Nanobody designs against a Bacillota eL8/eL30/eS12/Gadd45 domain protein

The target is a protein from Bacillota with a ribosomal protein eL8/eL30/eS12/Gadd45 domain. The site is the exposed edge of a strand, with the loop and helices beside it. Every structure and binding effect described here is a computed prediction, not a measurement.

Target sequence: MQKLLNMLGLCARAGRLTTGEKACLDKIRSGGAYVALLDGASAKNAVKSITDACTYHEVPLIRTPEYALGDAIGKPGRMACVVTDEGFAKSIIKIYQSI

Starting nanobody: QVQLVESGGGLVQAGGSLRLSCAASGRTSSIFTMGWFRQAPGKEREIVGAISSYSGRTYYADSVRGRVTISRDYAQNTVYLQMNSLKPEDTAVYYCAAGPVLFLEDVPRDEDVGYWGQGTQVTVSS

A model of the two together, with the target as the first chain:
Amino acid sequence: MQKLLNMLGLCARAGRLTTGEKACLDKIRSGGAYVALLDGASAKNAVKSITDACTYHEVPLIRTPEYALGDAIGKPGRMACVVTDEGFAKSIIKIYQSI
Amino acid sequence: QVQLVESGGGLVQAGGSLRLSCAASGRTSSIFTMGWFRQAPGKEREIVGAISSYSGRTYYADSVRGRVTISRDYAQNTVYLQMNSLKPEDTAVYYCAAGPVLFLEDVPRDEDVGYWGQGTQVTVSS
Repeated sequence: MQKLLNMLGLCARAGRLTTGEKACLDKIRSGGAYVALLDGASAKNAVKSITDACTYHEVPLIRTPEYALGDAIGKPGRMACVVTDEGFAKSIIKIYQSI
Repeated sequence: QVQLVESGGGLVQAGGSLRLSCAASGRTSSIFTMGWFRQAPGKEREIVGAISSYSGRTYYADSVRGRVTISRDYAQNTVYLQMNSLKPEDTAVYYCAAGPVLFLEDVPRDEDVGYWGQGTQVTVSS
């Protein structure tokens, strides 16, 4: 898990993340999201909304440990983000598969 | 969209075995995890187990661990739940579930599911 969170930090510094529930939904719906991430503490309505969008638009979704997402991306308290770069997304999926 | 069709439910005596099947059809490229939930009368729906397409990783709830096995036929987009040593407390409606969530240590919840089957009744009598 820590390697995945570290890669998210790199992605954020490279400007390849979109954060915030509304912005994430917009990116997922427009085809600009390659992986979505939701904090384990995310509210059920937000989880349902993002999960439904990911289902329809065929975007894989990762749940992080509670309160870990915002710290990893340098924006404490953020509950959702999407990866907007295919290369970073492939790296994140590879890290997921190795755990 | 995706359709999930369960089969294999029924009445079985305690100590018996049952194999549930769930076939997925339609736009299955949106399915990254398949699994099973169950709902006993008067209880909330709970996960039984799940299998990831990306890793082959399986999860089993503590209440069924050691008694169930999830397997997948990738070519047929079908997931199976083999249940052994069945107990009356296993009596429930069993739902096939599928969706985009890649699980690790966290237990998949209802809100993590993209598609649900209609459910199949499993009744275990003593």

Numbering is sequential along each chain. Residues belong to the nanobody unless marked as the target's. Each design is made from, and compared with, the best so far, called the reference.

1. Q: What comes of alanine in place of Ser29 and Arg57, and asparagine in place of Gly114? Ser29 hydrogen-bonds to target Glu58, Arg57 to the target's Ile99 backbone, and Gly114 grazes target Thr51 and Thr55. A: The set is predicted to impair binding greatly. Asn114 hydrogen-bonds to target Thr55, but the alanines give up both earlier bonds, a plausible cost.

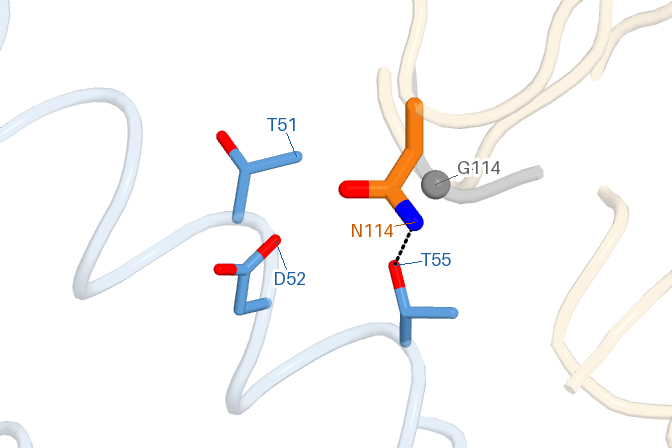
Asparagine in place of Gly114 near target Thr51, Asp52 and Thr55, with the old side chain gray, the new orange and the target blue. These views use one predicted model apiece and draw its polar contacts as dashes; a bond that most other predictions lack is treated as absent in the text.

2. Q: How does glutamine fare in place of Leu104, which packs against target Met1, Tyr96 and Ile99? A: It is computed to be unfavorable. Gln104 lies against target Tyr96 and Gln97 but leaves Met1 and Ile99, so lost hydrophobic contact may be the reason.

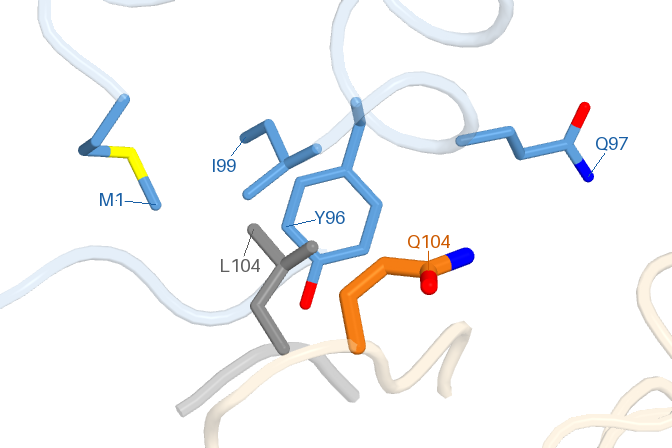
Glutamine in place of Leu104, with target Met1, Tyr96, Gln97 and Ile99.

3. Q: What about tyrosine in place of Phe32, a CDR1 ring resting on target Glu58, Val59 and Pro60? A: The mutation is predicted to impair binding. Of those partners Tyr32 keeps only Pro60; in this setting, the added hydroxyl may shift the ring.

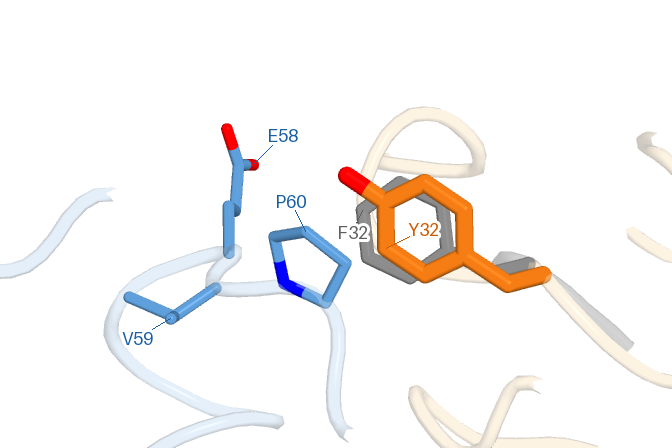
Tyrosine in place of Phe32, with target Glu58, Val59 and Pro60.

4. Q: What follows from glutamate in place of Asp106 and Asp112, and threonine in place of Val113? Asp106 brushes target Arg63, Asp112 forms a salt bridge with it, and Val113 skims target Lys48 and Thr51. A: Together they are computed to be unfavorable. Both glutamates pair with target Arg63, but Phe32 loses some packing and Ser52 its hydrogen bond to target Tyr96. No single cause stands out.

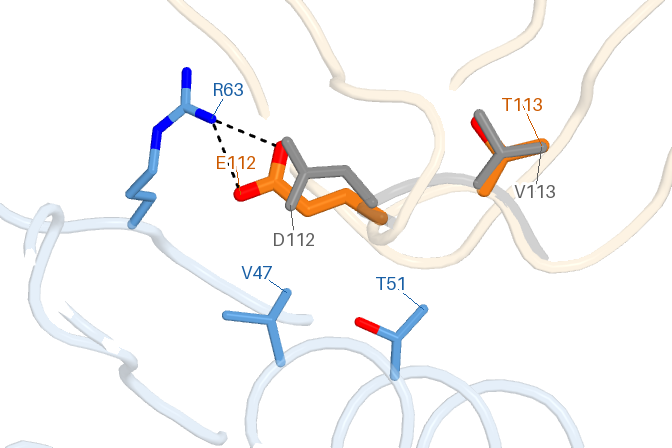
Glutamate in place of Asp112 and threonine in place of Val113, with target Val47, Thr51 and Arg63.

5. Q: What happens with leucine in place of Arg109, whose positive charge sits near target Arg63? A: Leucine is predicted to impair binding, and the starting nanobody remains the reference. The like-charge pairing goes, but Leu109 finds no lasting partner. The contacts leave the loss unexplained.

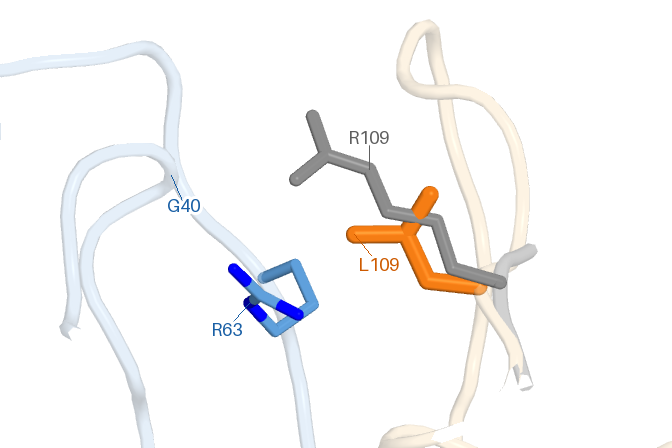
Leucine in place of Arg109, with target Gly40 and Arg63.

6. Q: How does glutamine in place of Leu104 combine with glutamate in place of Asp112? The old residues contact target Met1, Tyr96 and Ile99, and target Arg63, respectively. A: The pair is predicted to improve binding and becomes the reference. Gln104 hydrogen-bonds to target Gln97. The longer Glu112 keeps the salt bridge and packs along target Arg63, which Asp106 and the Val107 backbone now engage too. Both mutations appeared in losing designs, so their value seems to depend on context.

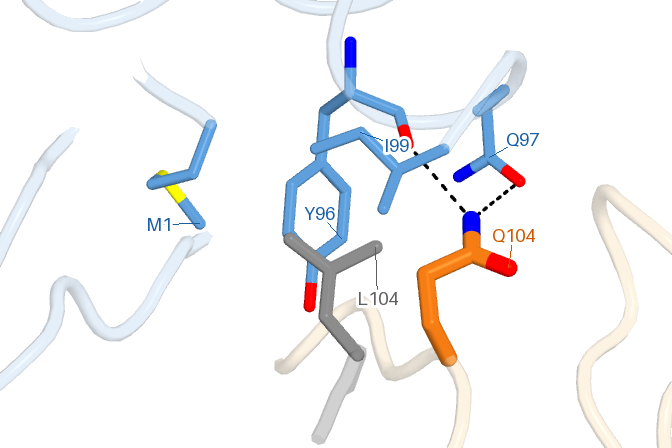
Glutamine in place of Leu104, with target Met1, Tyr96, Gln97 and Ile99.

7. Q: What of leucine in place of Ser29, tyrosine in place of Phe32 and glycine in place of Ser55? These hydrogen-bond to target Glu58, rest on target Pro60 and graze target Gln97, respectively. A: The trio is computed to be unfavorable. Tyr32 moves to bond with the target's Thr55 backbone, while Leu29 and Gly55 hold no contact. Losing the serine's bond to Glu58 may contribute.

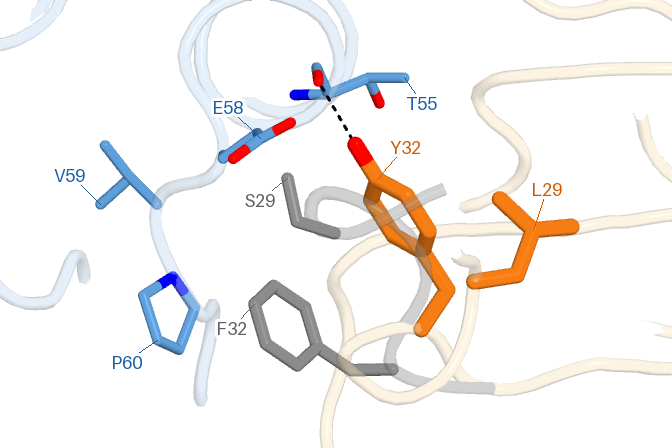
Tyrosine in place of Phe32 and leucine in place of Ser29, with target Thr55, Glu58, Val59 and Pro60.

8. Q: What results from alanine in place of Ser30, which lies against target Glu58, and serine in place of Gln104, which bonds to target Gln97? A: This design is predicted to impair binding sharply. Ala30 keeps its contact, but the short Ser104 drops the bond to Gln97. Asp106 and Val107 also lose their bonds to target Arg63, suggesting that CDR3 shifts.

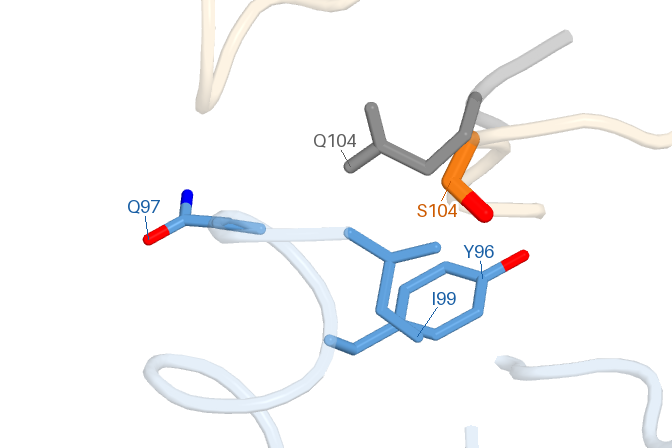
Serine in place of Gln104, with target Tyr96, Gln97 and Ile99.

9. Q: How about tryptophan in place of Ser29, asparagine in place of Tyr54 and leucine in place of Pro100? Ser29 bonds to target Glu58, Tyr54 packs on target Gln97, and Pro100 nestles among target Thr51, Cys54, Thr55 and Leu61. A: The combination is computed to be highly unfavorable. Trp29 has no partner and Asn54 hardly reaches Gln97. Leu100 keeps the backbone bond to target Leu61 but turns toward target Glu58 and Val59. Any of these changes could matter.

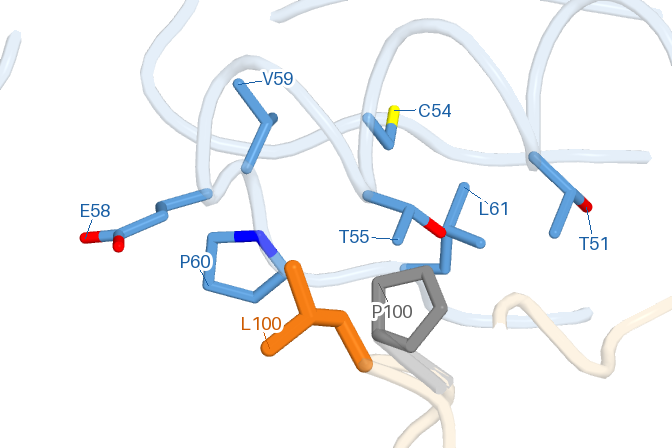
Leucine in place of Pro100, with target Thr51, Cys54, Thr55 and Glu58 through Leu61.

10. Q: What do isoleucine in place of Ser55 and lysine in place of Val113 do? The old residues lightly touch target Gln97, and target Thr51 and Asp52, respectively. A: They are predicted to impair binding severely. No reliable bound arrangement emerges, so contacts offer no explanation.

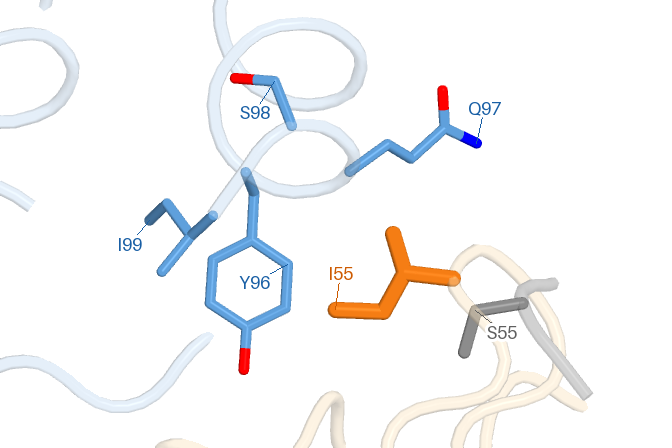
Isoleucine in place of Ser55, with target Tyr96 through Ile99.

11. Q: What is the effect of tryptophan in place of Phe32, threonine in place of Ser55 and tyrosine in place of Leu102? Phe32 rests on target Pro60, Ser55 skims target Gln97, and Leu102 packs among target Pro60, Ile62, Ile93 and Tyr96. A: The change is computed to be strongly unfavorable. Trp32 stays on Pro60 and Thr55 of the nanobody loses touch. Tyr102 gives up target Ile62 and a backbone bond to Tyr96, perhaps because its ring fits this hydrophobic patch poorly.

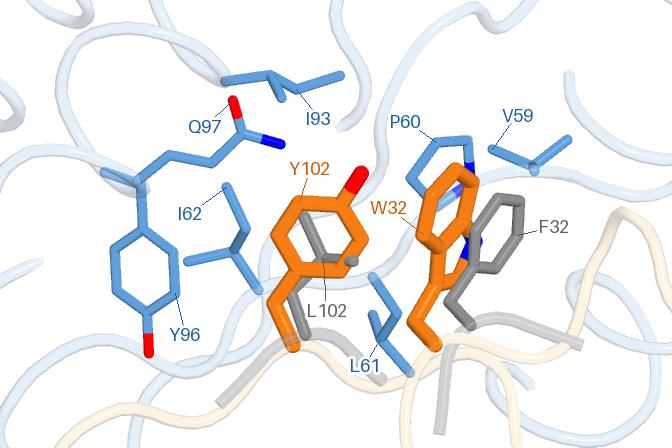
Tyrosine in place of Leu102 and tryptophan in place of Phe32, with target Val59 through Ile62, Ile93, Tyr96 and Gln97.

12. Q: What about leucine in place of Val101, which in the reference only grazes target Leu61? A: This mutation is predicted to improve binding and is carried forward. Leu101 packs against Leu61, its extra carbon probably closing a gap between hydrophobic surfaces.

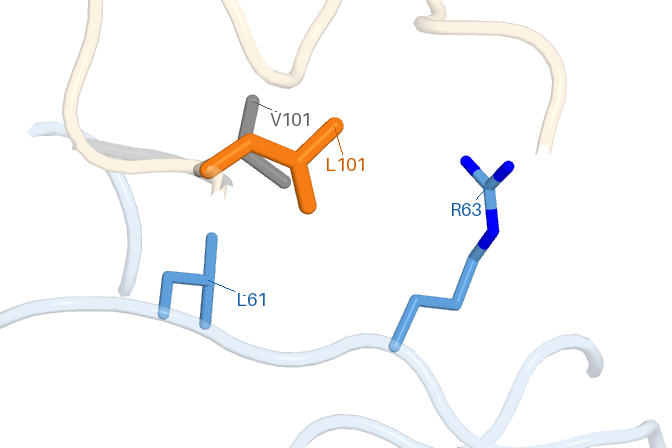
Leucine in place of Val101, with target Leu61 and Arg63.

13. Q: How does alanine do in place of Gly114, which sits lightly against target Thr51 and Thr55? A: Alanine is computed to be unfavorable, although it packs on Thr55. The loop may need glycine's backbone freedom, or the helix may leave little room.

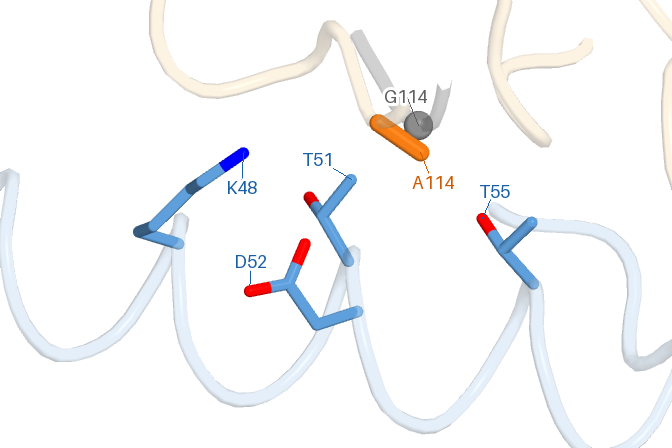
Alanine in place of Gly114, with target Lys48, Thr51, Asp52 and Thr55.

14. Q: What comes of tyrosine in place of Phe32, on target Pro60, and threonine in place of Ser55, at the fringe of target Gln97? A: Predicted binding is essentially unchanged, so the reference stays. Tyr32 keeps the same partner, and the threonine's new packing on Gln97 apparently adds little.

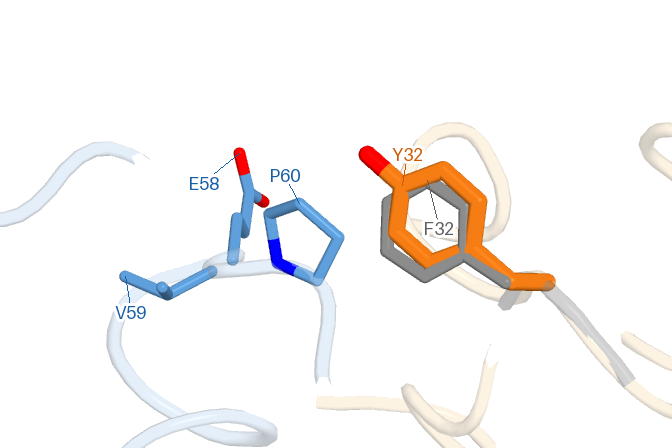
Tyrosine in place of Phe32, with target Glu58, Val59 and Pro60.

15. Q: What follows from glycine in place of Ser30, tyrosine in place of Phe32 and proline in place of Val107? Ser30 touches target Glu58, Phe32 target Pro60, and the Val107 backbone bonds to target Arg63. A: The three are computed to be favorable and form the new reference. Gly30 eases off Glu58, the other two keep their contacts, and Leu101 gains target Ile62. Asp106 trades its salt bridge with Arg63 for a backbone bond. Proline may steady CDR3, but no mutation can be credited alone.

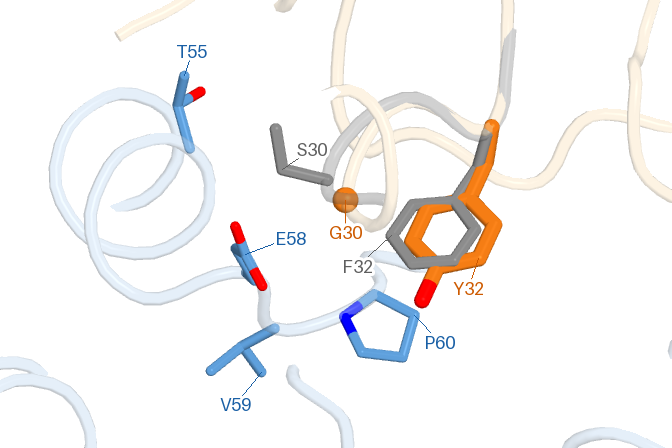
Tyrosine in place of Phe32 and glycine in place of Ser30, with target Thr55, Glu58, Val59 and Pro60.

16. Q: What happens with glycine in place of Pro100, packed against target Thr51, Cys54 and Leu61, and tyrosine in place of Phe103, which brushes target Tyr96? A: The pair is predicted to impair binding. Gly100 retains only the backbone bond to Leu61, and Tyr103 has no stable contact. Losing proline's packing and rigidity is a likely contributor.

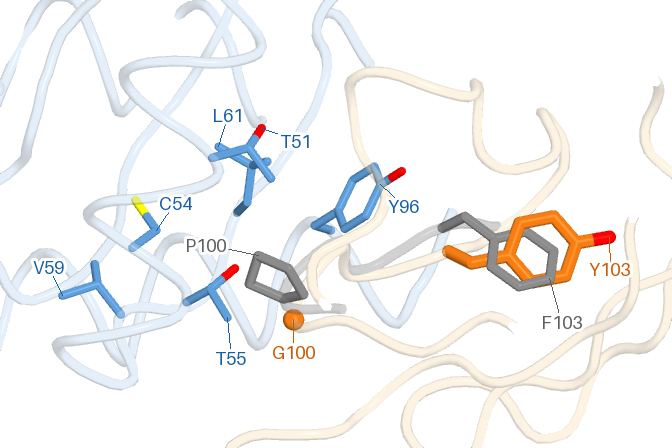
Glycine in place of Pro100 and tyrosine in place of Phe103, with target Thr51, Cys54, Thr55, Val59, Leu61 and Tyr96.

17. Q: What of tyrosine in place of Pro100, methionine in place of Pro107 and proline in place of Gly114? Pro100 packs by target Cys54 and Leu61, Pro107 bonds to target Arg63, and Gly114 skims target Thr51 and Thr55. A: These are computed to be very unfavorable, with no dependable model of the complex. All three alter backbone flexibility and might reshape CDR3.

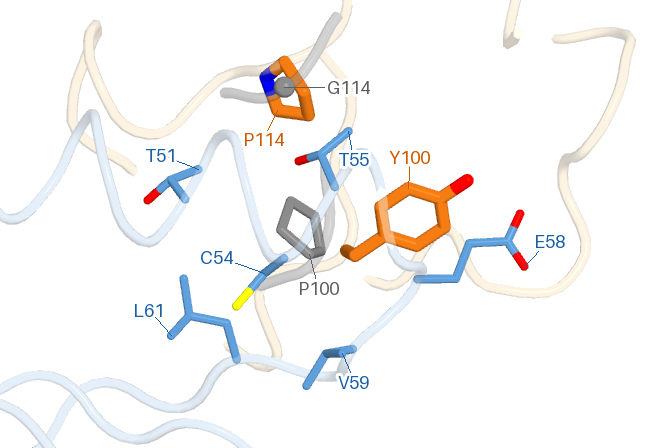
Tyrosine in place of Pro100 and proline in place of Gly114, with target Thr51, Cys54, Thr55, Glu58, Val59 and Leu61.

18. Q: How do aspartate in place of Glu112, salt-bridged to target Arg63, and tyrosine in place of Gly114, beside target Thr51 and Thr55, fare? A: They are predicted to impair binding greatly, and the nanobody's placement is uncertain. A bulky ring at 114 may crowd the helix, though the shorter acid could also contribute.

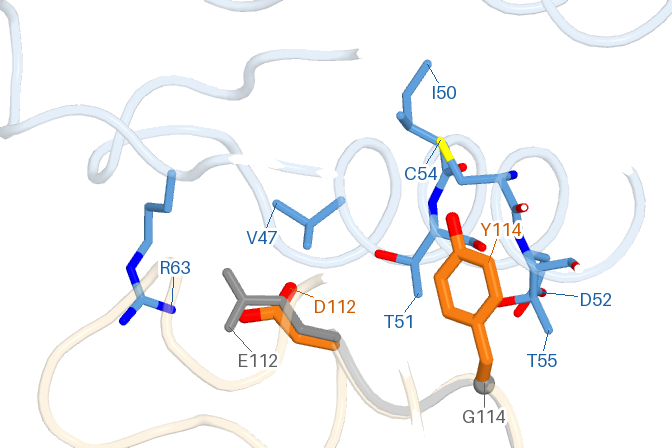
Aspartate in place of Glu112 and tyrosine in place of Gly114, overlaid on the reference pose, with target Val47, Ile50, Thr51, Asp52, Cys54, Thr55 and Arg63.

The best overall is design 15, carrying Gly30, Tyr32, Leu101, Gln104, Pro107 and Glu112. It is predicted to bind far better than the starting nanobody, with a confidently modelled interface.

Final nanobody: QVQLVESGGGLVQAGGSLRLSCAASGRTSGIYTMGWFRQAPGKEREIVGAISSYSGRTYYADSVRGRVTISRDYAQNTVYLQMNSLKPEDTAVYYCAAGPLLFQEDPPRDEEVGYWGQGTQVTVSS

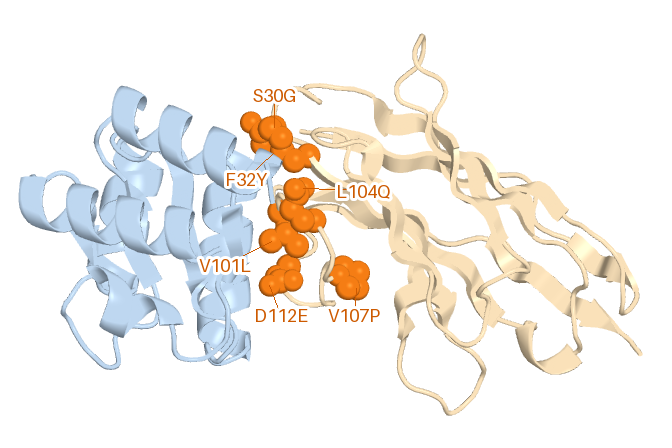
The final complex, with the target pale blue, the nanobody pale orange and side chains that differ from the start as orange spheres.

Against this target, the predictions favor a CDR3 that pairs backbone to backbone with target Leu61. Compact proline at 100 and leucines at 101 and 102 cover the hydrophobic surface around it. Glutamate at 112 engages target Arg63, and in its company glutamine at 104 suits target Tyr96 and Gln97. At the edges, the best design keeps Ser29 bonded to target Glu58, an aromatic ring at 32 on target Pro60, and Tyr54 and Arg57 at the target's C-terminal end.

The predictions disfavor even alanine at 114, and leucine at 109. Designs that replace Ser29, Pro100, Leu102 or Val113 also lose, though always with other mutations present.